Engineer: The site has a histidine in a loop between helices, on a bacterial hemerythrin-like domain-containing protein. The target sequence is: MKNITRELSEEHQNILKVIDLVLAECDKLEKGKEPDSVFFRDVILFIKKYADGFHHAKEEDILFKAMLNNLNNMHCNPIPVMLNEHDAGRQYVKNMTNALNRNKTSDLIENARGYCFLLKNHIYKEDNVLYPMAENSLTDIDKEKVEKQYKTVKADDFFETDIKTFIEKLLYSKAL

The starting design, a 70-residue minibinder, is: MSLSEEEFERQFRELLRDLVRELREIGVSPDDIAEVIRFFFFLAEPGTREALEDLRKQAARAIEFFRRRR

Modelled complex:
């Protein structure tokens, strides 16, 4: 009963937790709080190393390639749209980084919110549309290959212990 | 490269109507048609000329996909 998207959907939950923290922080900045640069640098690190370098890397290098090899089993091809959204996310992160480095709080809020709303919608589409298509279109042989290939992609050592501990650190830094 | 929002919606609605009609003529189940419609809304989100051009290609692809399986 293995499927090849369950772990990816679990990774989405980690991303969504961080997104909720970012949106809450953006609301505080809009009300006049000074930017918490440590928090935003940790968020940028999480996005670059976990959301992009680990999670999207598995999608782009492994899952999407396997889906493209099974196009005849798919009634449409959503992969180009998903890739474009990954690129849009990367651009938001670049803009966030620049805004943070230049103390441009209005730009930081705009781009952080842009990233968050893009990724929420993107994750919804993957969990509810794209991942079911992948499960229905890939052959069992290709599913086995995908699972083996996932094991070759490692989260960055930057998270020292594990991703859950890193996320808990972020949560506690914004302690209610 | 952009279309007005109103023109995009008009062309998207026409494309969907034609697609659904074709799929019904092939005998595609209501559940499968609903799934295709969901994907087409997914693909339509950019609201651009490029997205509309891609939607037309995807419609032809979906029709061919179901014809081969019918």
């Amino acid at each position: 009963m293995k499927n090849i998207t369950r772990e990816l959907s679990e990774e989405h939950q980690n991303i969504l937790k961080v997104i909720d923290l970012v949106l809450a922080e953006c609301d505080k900045l809009e009300k006049g709080k000074e930017p918490d640069s440590v928090f935003f640098r940790d968020v940028i690190l999480f996005i670059k190393k976990y959301a992009d370098g680990f999670h999207h890397a598995k999608e782009e290098d492994i899952l999407f390639k396997a889906m493209l090899n099974n196009l005849n089993n798919m009634h449409c091809n959503p992969i180009p749209v998903m890739l474009n959204e990954h690129d849009a996310g990367r651009q938001y992160v670049k803009n966030m980084t620049n805004a943070l480095n230049r103390n441009k709080t209005s730009d930081l809020i705009e781009n952080a919110r842009g990233y968050c709303f893009l990724l929420k919608n993107h994750i919804y589409k993957e969990d509810n549309v794209l991942y079911p298509m992948a499960e229905n279109s890939l052959t069992d042989i290709d599913k086995e290959k995908v699972e083996k290939q996932y094991k070759t992609v490692k989260a960055d050592d930057f998270f020292e212990t594990d991703i859950k501990t890193f996320i808990e650190k972020l949560l506690y830094s914004k302690a209610l | 490269m952009s279309l007005s929002e109103e023109e995009f919606e008009r062309q998207f609605r026409e494309l969907l109507r034609d697609l659904v009609r074709e799929l019904r003529e092939i005998g595609v189940s209501p559940d499968d048609i609903a799934e295709v419609i969901r994907f087409f809304f997914f693909l339509a989100e950019p609201g651009t000329r490029e997205a509309l051009e891609d939607l037309r290609k995807q419609a032809a692809r979906a029709i061919e996909f179901f014809r081969r399986r019918r």

How do they meet?

Analyst: Every structure and outcome here comes from computer prediction, with nothing measured at the bench. The binder's second and third helices gather around the target's loop, M74 to N77, with binder residues V36, F39, R61, F65 and F66 all touching H75. The second helix also reaches the target's K125, V129 and M133.

Engineer: What does the swap R61→E do to the binder?

Analyst: Computed binding goes down. In the parent, the best design so far, R61 lies against the target's H75 and C76 and hydrogen-bonds to the backbone of L71 and M74. Glutamate cannot donate those bonds, which may explain why the mutant has no reliable placement.

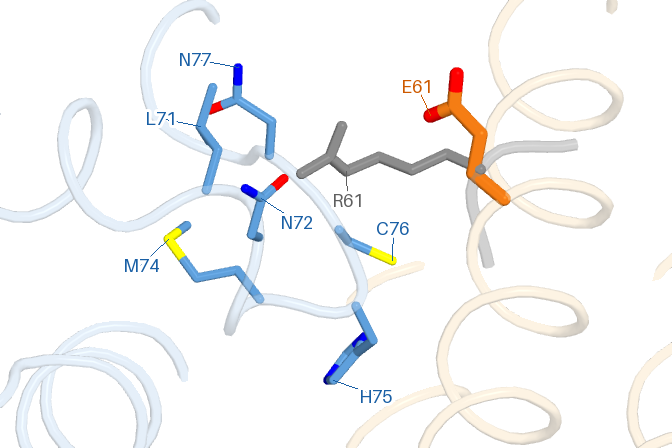
R61→E beside the target's L71, M74, H75 and C76, with the old side chain gray, the new one orange and target residues blue. Only one of the repeated predictions is pictured each time, with dashes for its possible hydrogen bonds; a bond that most other predictions lack is treated as absent in the text.

Engineer: And D54→F?

Analyst: That is predicted to be beneficial, and becomes the parent. D54, on the third helix, has no lasting contact, whereas phenylalanine rests on the target's P80 and V81, probably covering nonpolar surface that aspartate suits poorly. The binder's F42 also shifts from P78 and M82 toward Y124.

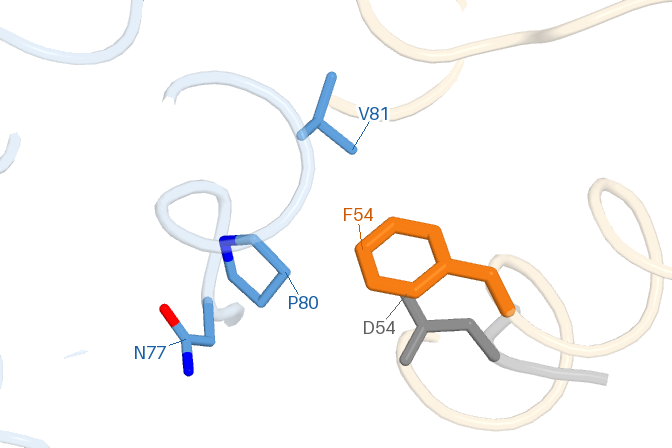
D54→F with the target's N77, P80 and V81.

Engineer: How about F42→Y/F65→R?

Analyst: The mutant is far less likely to bind, by the model. The parent's F42 touches the target's Y124, N128 and V129, and F65 covers N73, M74 and H75. Both positions become more polar and no convincing complex emerges, but either swap could be responsible.

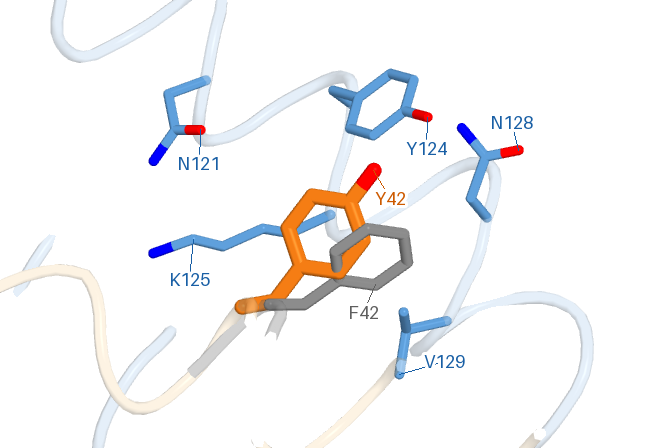
F42→Y laid onto the parent's pose, near the target's Y124, K125, N128 and V129.

Engineer: What happens with F39→G/F65→L?

Analyst: Computed binding falls sharply, leaving the docking uncertain. F39 bridges the target's H75, C76 and P78 to V129 and M133. Glycine removes that bridge and tends to loosen helices, though the simultaneous loss of the F65 ring may matter too.

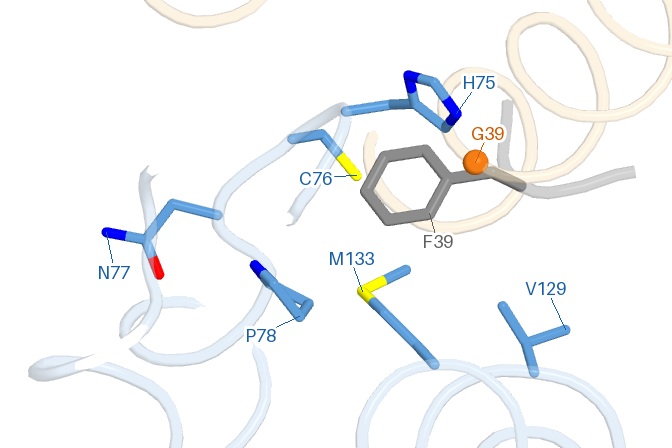
F39→G with the target's H75, C76, P78, V129 and M133.

Engineer: What about F66→I?

Analyst: It is predicted to be highly damaging. F66, on the third helix, touches only the target's H75, yet the mutant finds no dependable position. A flat ring may fit against the histidine, or support the binder's own helices, in a way branched isoleucine cannot.

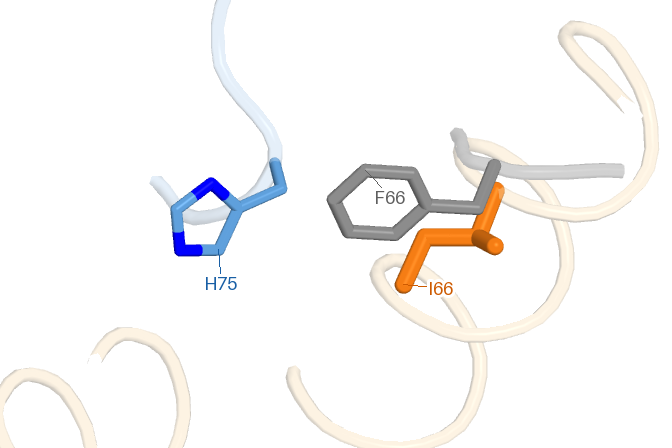
F66→I beside the target's H75.

Engineer: And F39→Y?

Analyst: Computed binding goes down. Tyrosine still reaches the target's H75, C76, V129 and M133, but loses P78. Its hydroxyl probably sits awkwardly in these largely nonpolar surroundings.

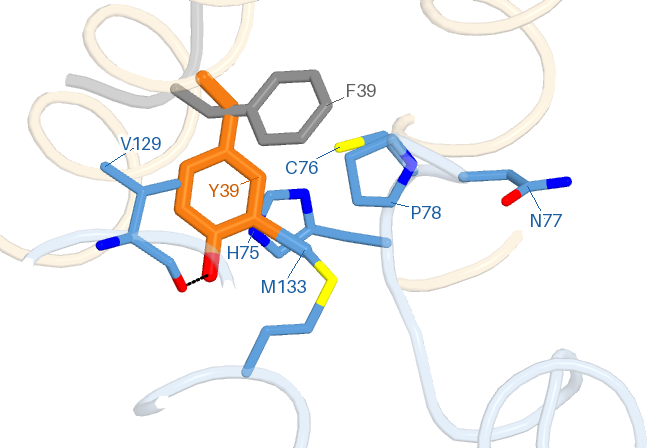
F39→Y among the target's H75, C76, P78, V129 and M133.

Engineer: How does F65→Y fare?

Analyst: The prediction is neutral, so the parent stays. Tyrosine covers the target's N73, M74 and H75 just as phenylalanine does, suggesting there is room for a hydroxyl here.

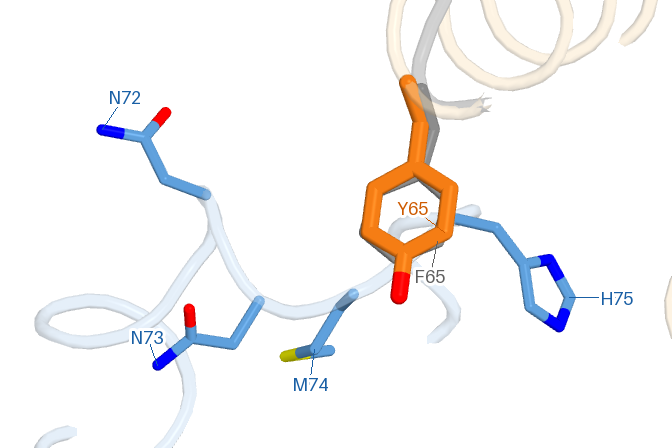
F65→Y against the target's N73, M74 and H75.

Engineer: What comes of E35→V/F65→L?

Analyst: A steep drop in computed binding, with no trustworthy arrangement of the chains. E35, on the second helix, only grazes the target's H75, while leucine again removes the ring lying along the loop. That makes F65→L a suspect, without clearing the valine.

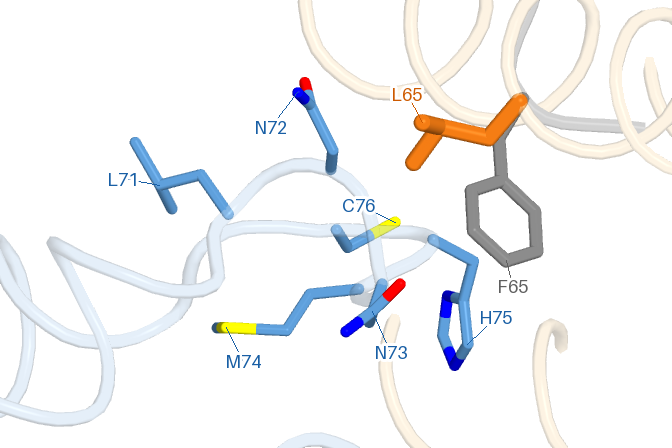
F65→L laid onto the parent's pose, by the target's N73, M74 and H75.

Engineer: What does A62→F do?

Analyst: It is predicted to be strongly deleterious. The backbone of the binder's A62 hydrogen-bonds to that of the target's H75, so the chains run very close. A bulky ring probably has no room, and the model cannot settle the mutant on the target.

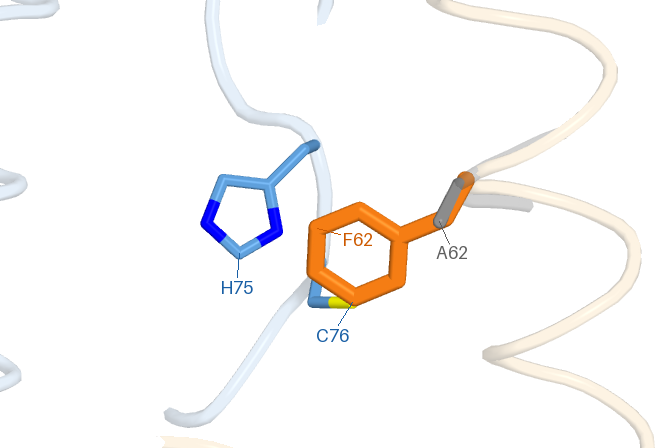
A62→F laid onto the parent's pose, next to the target's H75 and C76.

Engineer: And A62→E?

Analyst: This mutant is also much less likely to bind, by the model, and lacks a clear placement. Glutamate and phenylalanine differ in chemistry but both outsize alanine, so crowding near that backbone bond is the simplest inference.

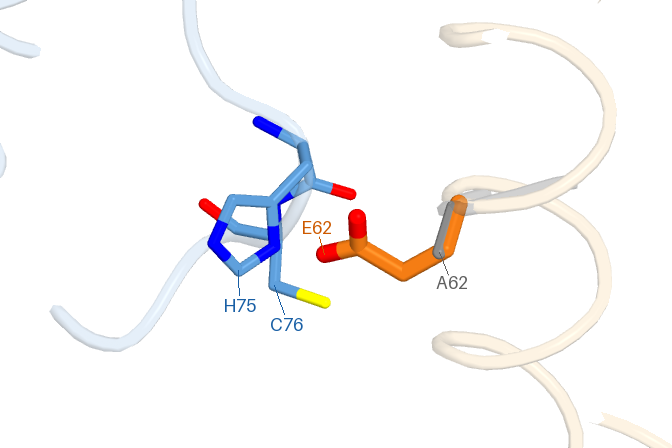
A62→E laid onto the parent's pose, next to the target's H75 and C76.

Engineer: How about V36→I/F65→L?

Analyst: Computed binding drops heavily, and the docking is again unresolved. V36 rests on the target's H75, which a larger isoleucine might crowd. Every mutant so far with F65→L fares badly, though that swap always has a companion.

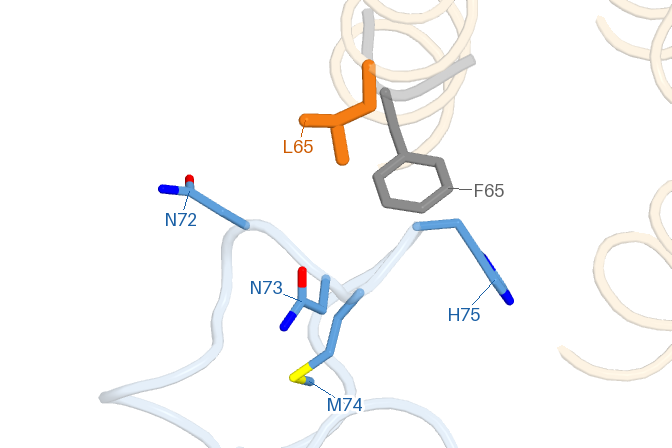
F65→L laid onto the parent's pose, with the target's N72, N73, M74 and H75.

Engineer: What of F40→Y/F65→T?

Analyst: Together they are predicted to be very damaging, with no credible complex. F40 just brushes the target's C76, and threonine is probably too short to replace F65 along the loop. Their effects cannot be separated.

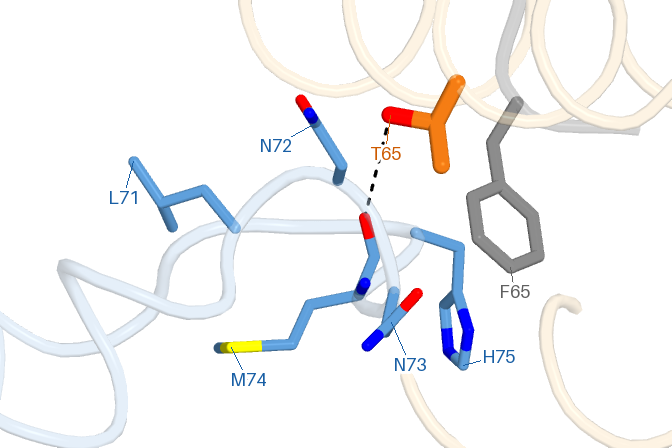
F65→T near the target's N73, M74 and H75.

Engineer: And F65→N alone?

Analyst: Computed binding goes far down, and the fit to the target becomes unreliable. This isolates the position: small, polar asparagine does not replace the ring on N73, M74 and H75. Since tyrosine is tolerated, a broad aromatic face seems to be what counts.

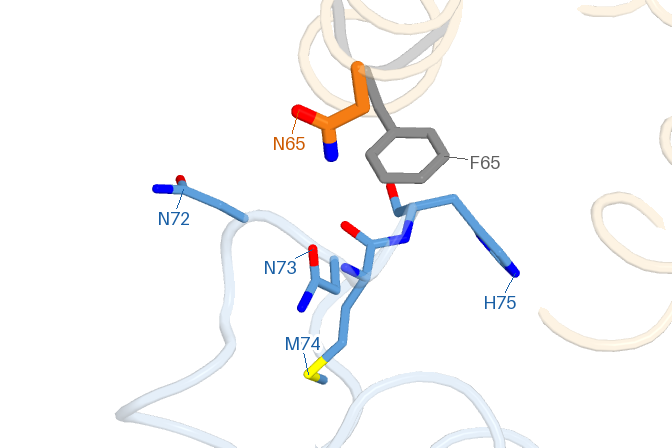
F65→N laid onto the parent's pose, by the target's N73, M74 and H75.

Engineer: What does V28→A/E45→D give?

Analyst: Computed binding goes up greatly, making this the parent. Both positions lie in binder loops. E45 has no persistent contact in the outgoing parent, while D45 touches and hydrogen-bonds to the target's N121 and makes a backbone hydrogen bond with K125. The binder's E35 also settles against H75. The shorter acid may anchor this edge better. Residue 28 stays clear of the target either way, but could affect the fold, so the credit belongs to the pair.

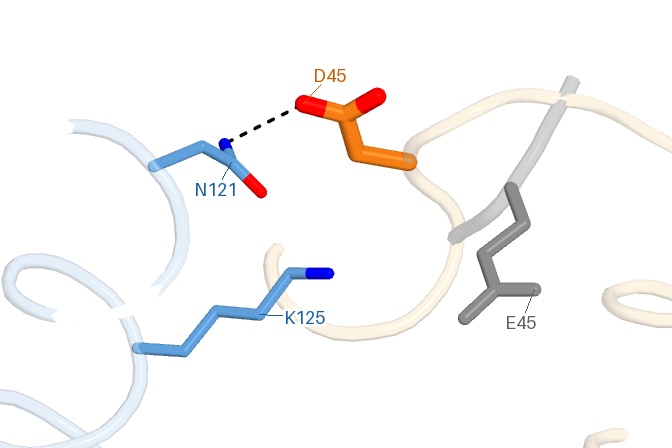
E45→D with the target's N121 and K125, the old binder laid onto the new pose.

Engineer: What about R61→M?

Analyst: It is predicted to be severely deleterious. Methionine still lies on the target's H75, C76 and N77 and adds M74, but the hydrogen bond to the L71 backbone disappears. Other contacts shift too, with E35 leaving H75. Like glutamate, methionine lacks a side-chain donor, suggesting that packing cannot replace arginine's hydrogen bonding.

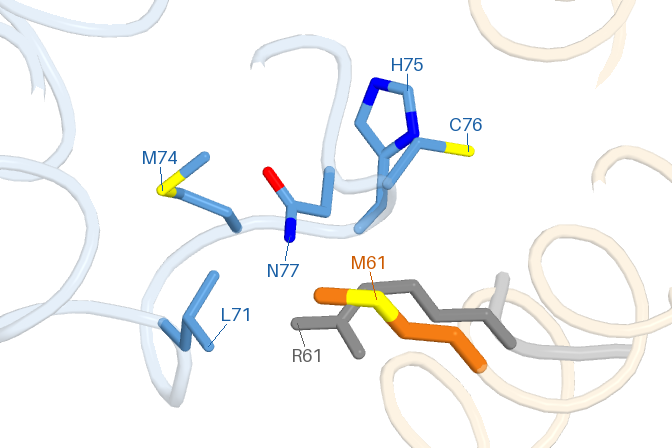
R61→M with the target's L71, M74, H75, C76 and N77.

Engineer: And F42→A?

Analyst: The mutant is more likely to bind, by the model, and takes over as parent. F42 presses on the target's Y124, N128 and V129, whereas alanine only skims Y124, K125 and V129. Meanwhile the binder's D45 gains packing and a salt bridge with K125, though it also nears the like-charged E85. Removing the ring may let the aspartate and lysine pair up.

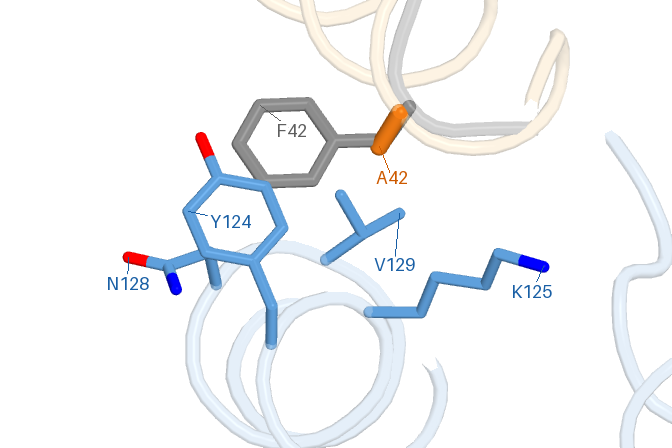
F42→A near the target's Y124, K125, N128 and V129.

Engineer: How does L43→F/F66→Y do?

Analyst: It is predicted to be tolerated, with about the same result, so the parent stays. L43 touches the target's V81, and phenylalanine adds P78, M82, K125 and V129. Y66 keeps a ring on H75. However, D45 loses its packing and backbone bond with K125 while moving away from E85, so gains and losses may cancel.

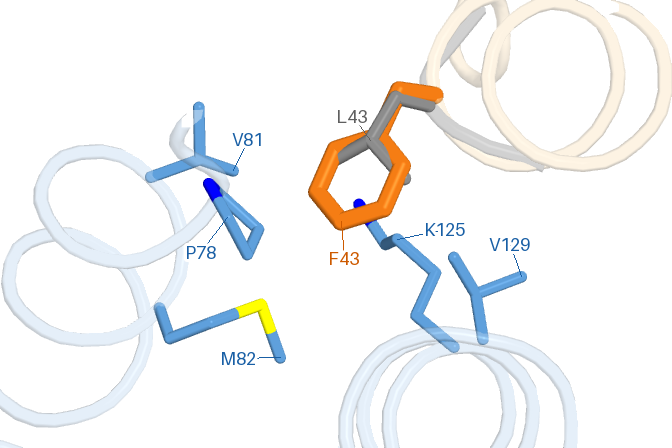
L43→F among the target's P78, V81, M82, K125 and V129.

Engineer: Which design is best overall?

Analyst: The one carrying V28→A/F42→A/E45→D/D54→F. It has a confidently modelled interface and is predicted to bind far better than the start. Its sequence is: MSLSEEEFERQFRELLRDLVRELREIGASPDDIAEVIRFFFALADPGTREALEFLRKQAARAIEFFRRRR

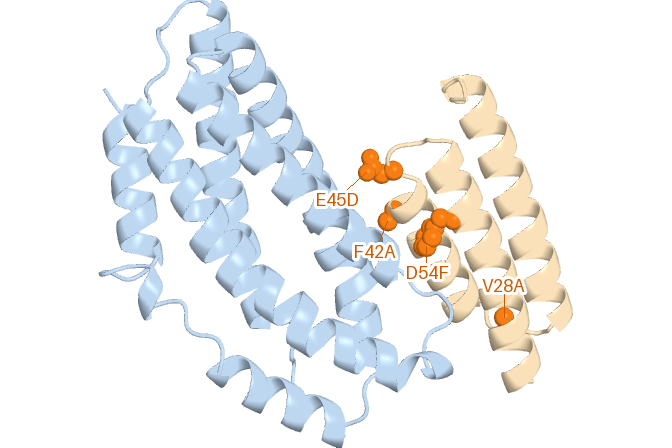
The whole final complex, with the target pale blue, the binder pale orange and side chains that differ from the start as orange spheres.

Engineer: So what does this target want from a binder?

Analyst: The predictions favor enclosing the target's H75 loop with rings: phenylalanine at binder position 39, and phenylalanine or tyrosine at 65 and probably 66. They favor arginine at 61 to hydrogen-bond with the target's backbone, and a small alanine at 62. Farther out, they favor phenylalanine at 54 on V81, alanine at 42, and aspartate at 45 facing N121 and K125, although that aspartate only appears together with A28. They disfavor bulk at 62, a hydroxyl at 39, losing the donor at 61, and giving up the ring at 65 or 66. Extra contacts alone do not guarantee better computed binding.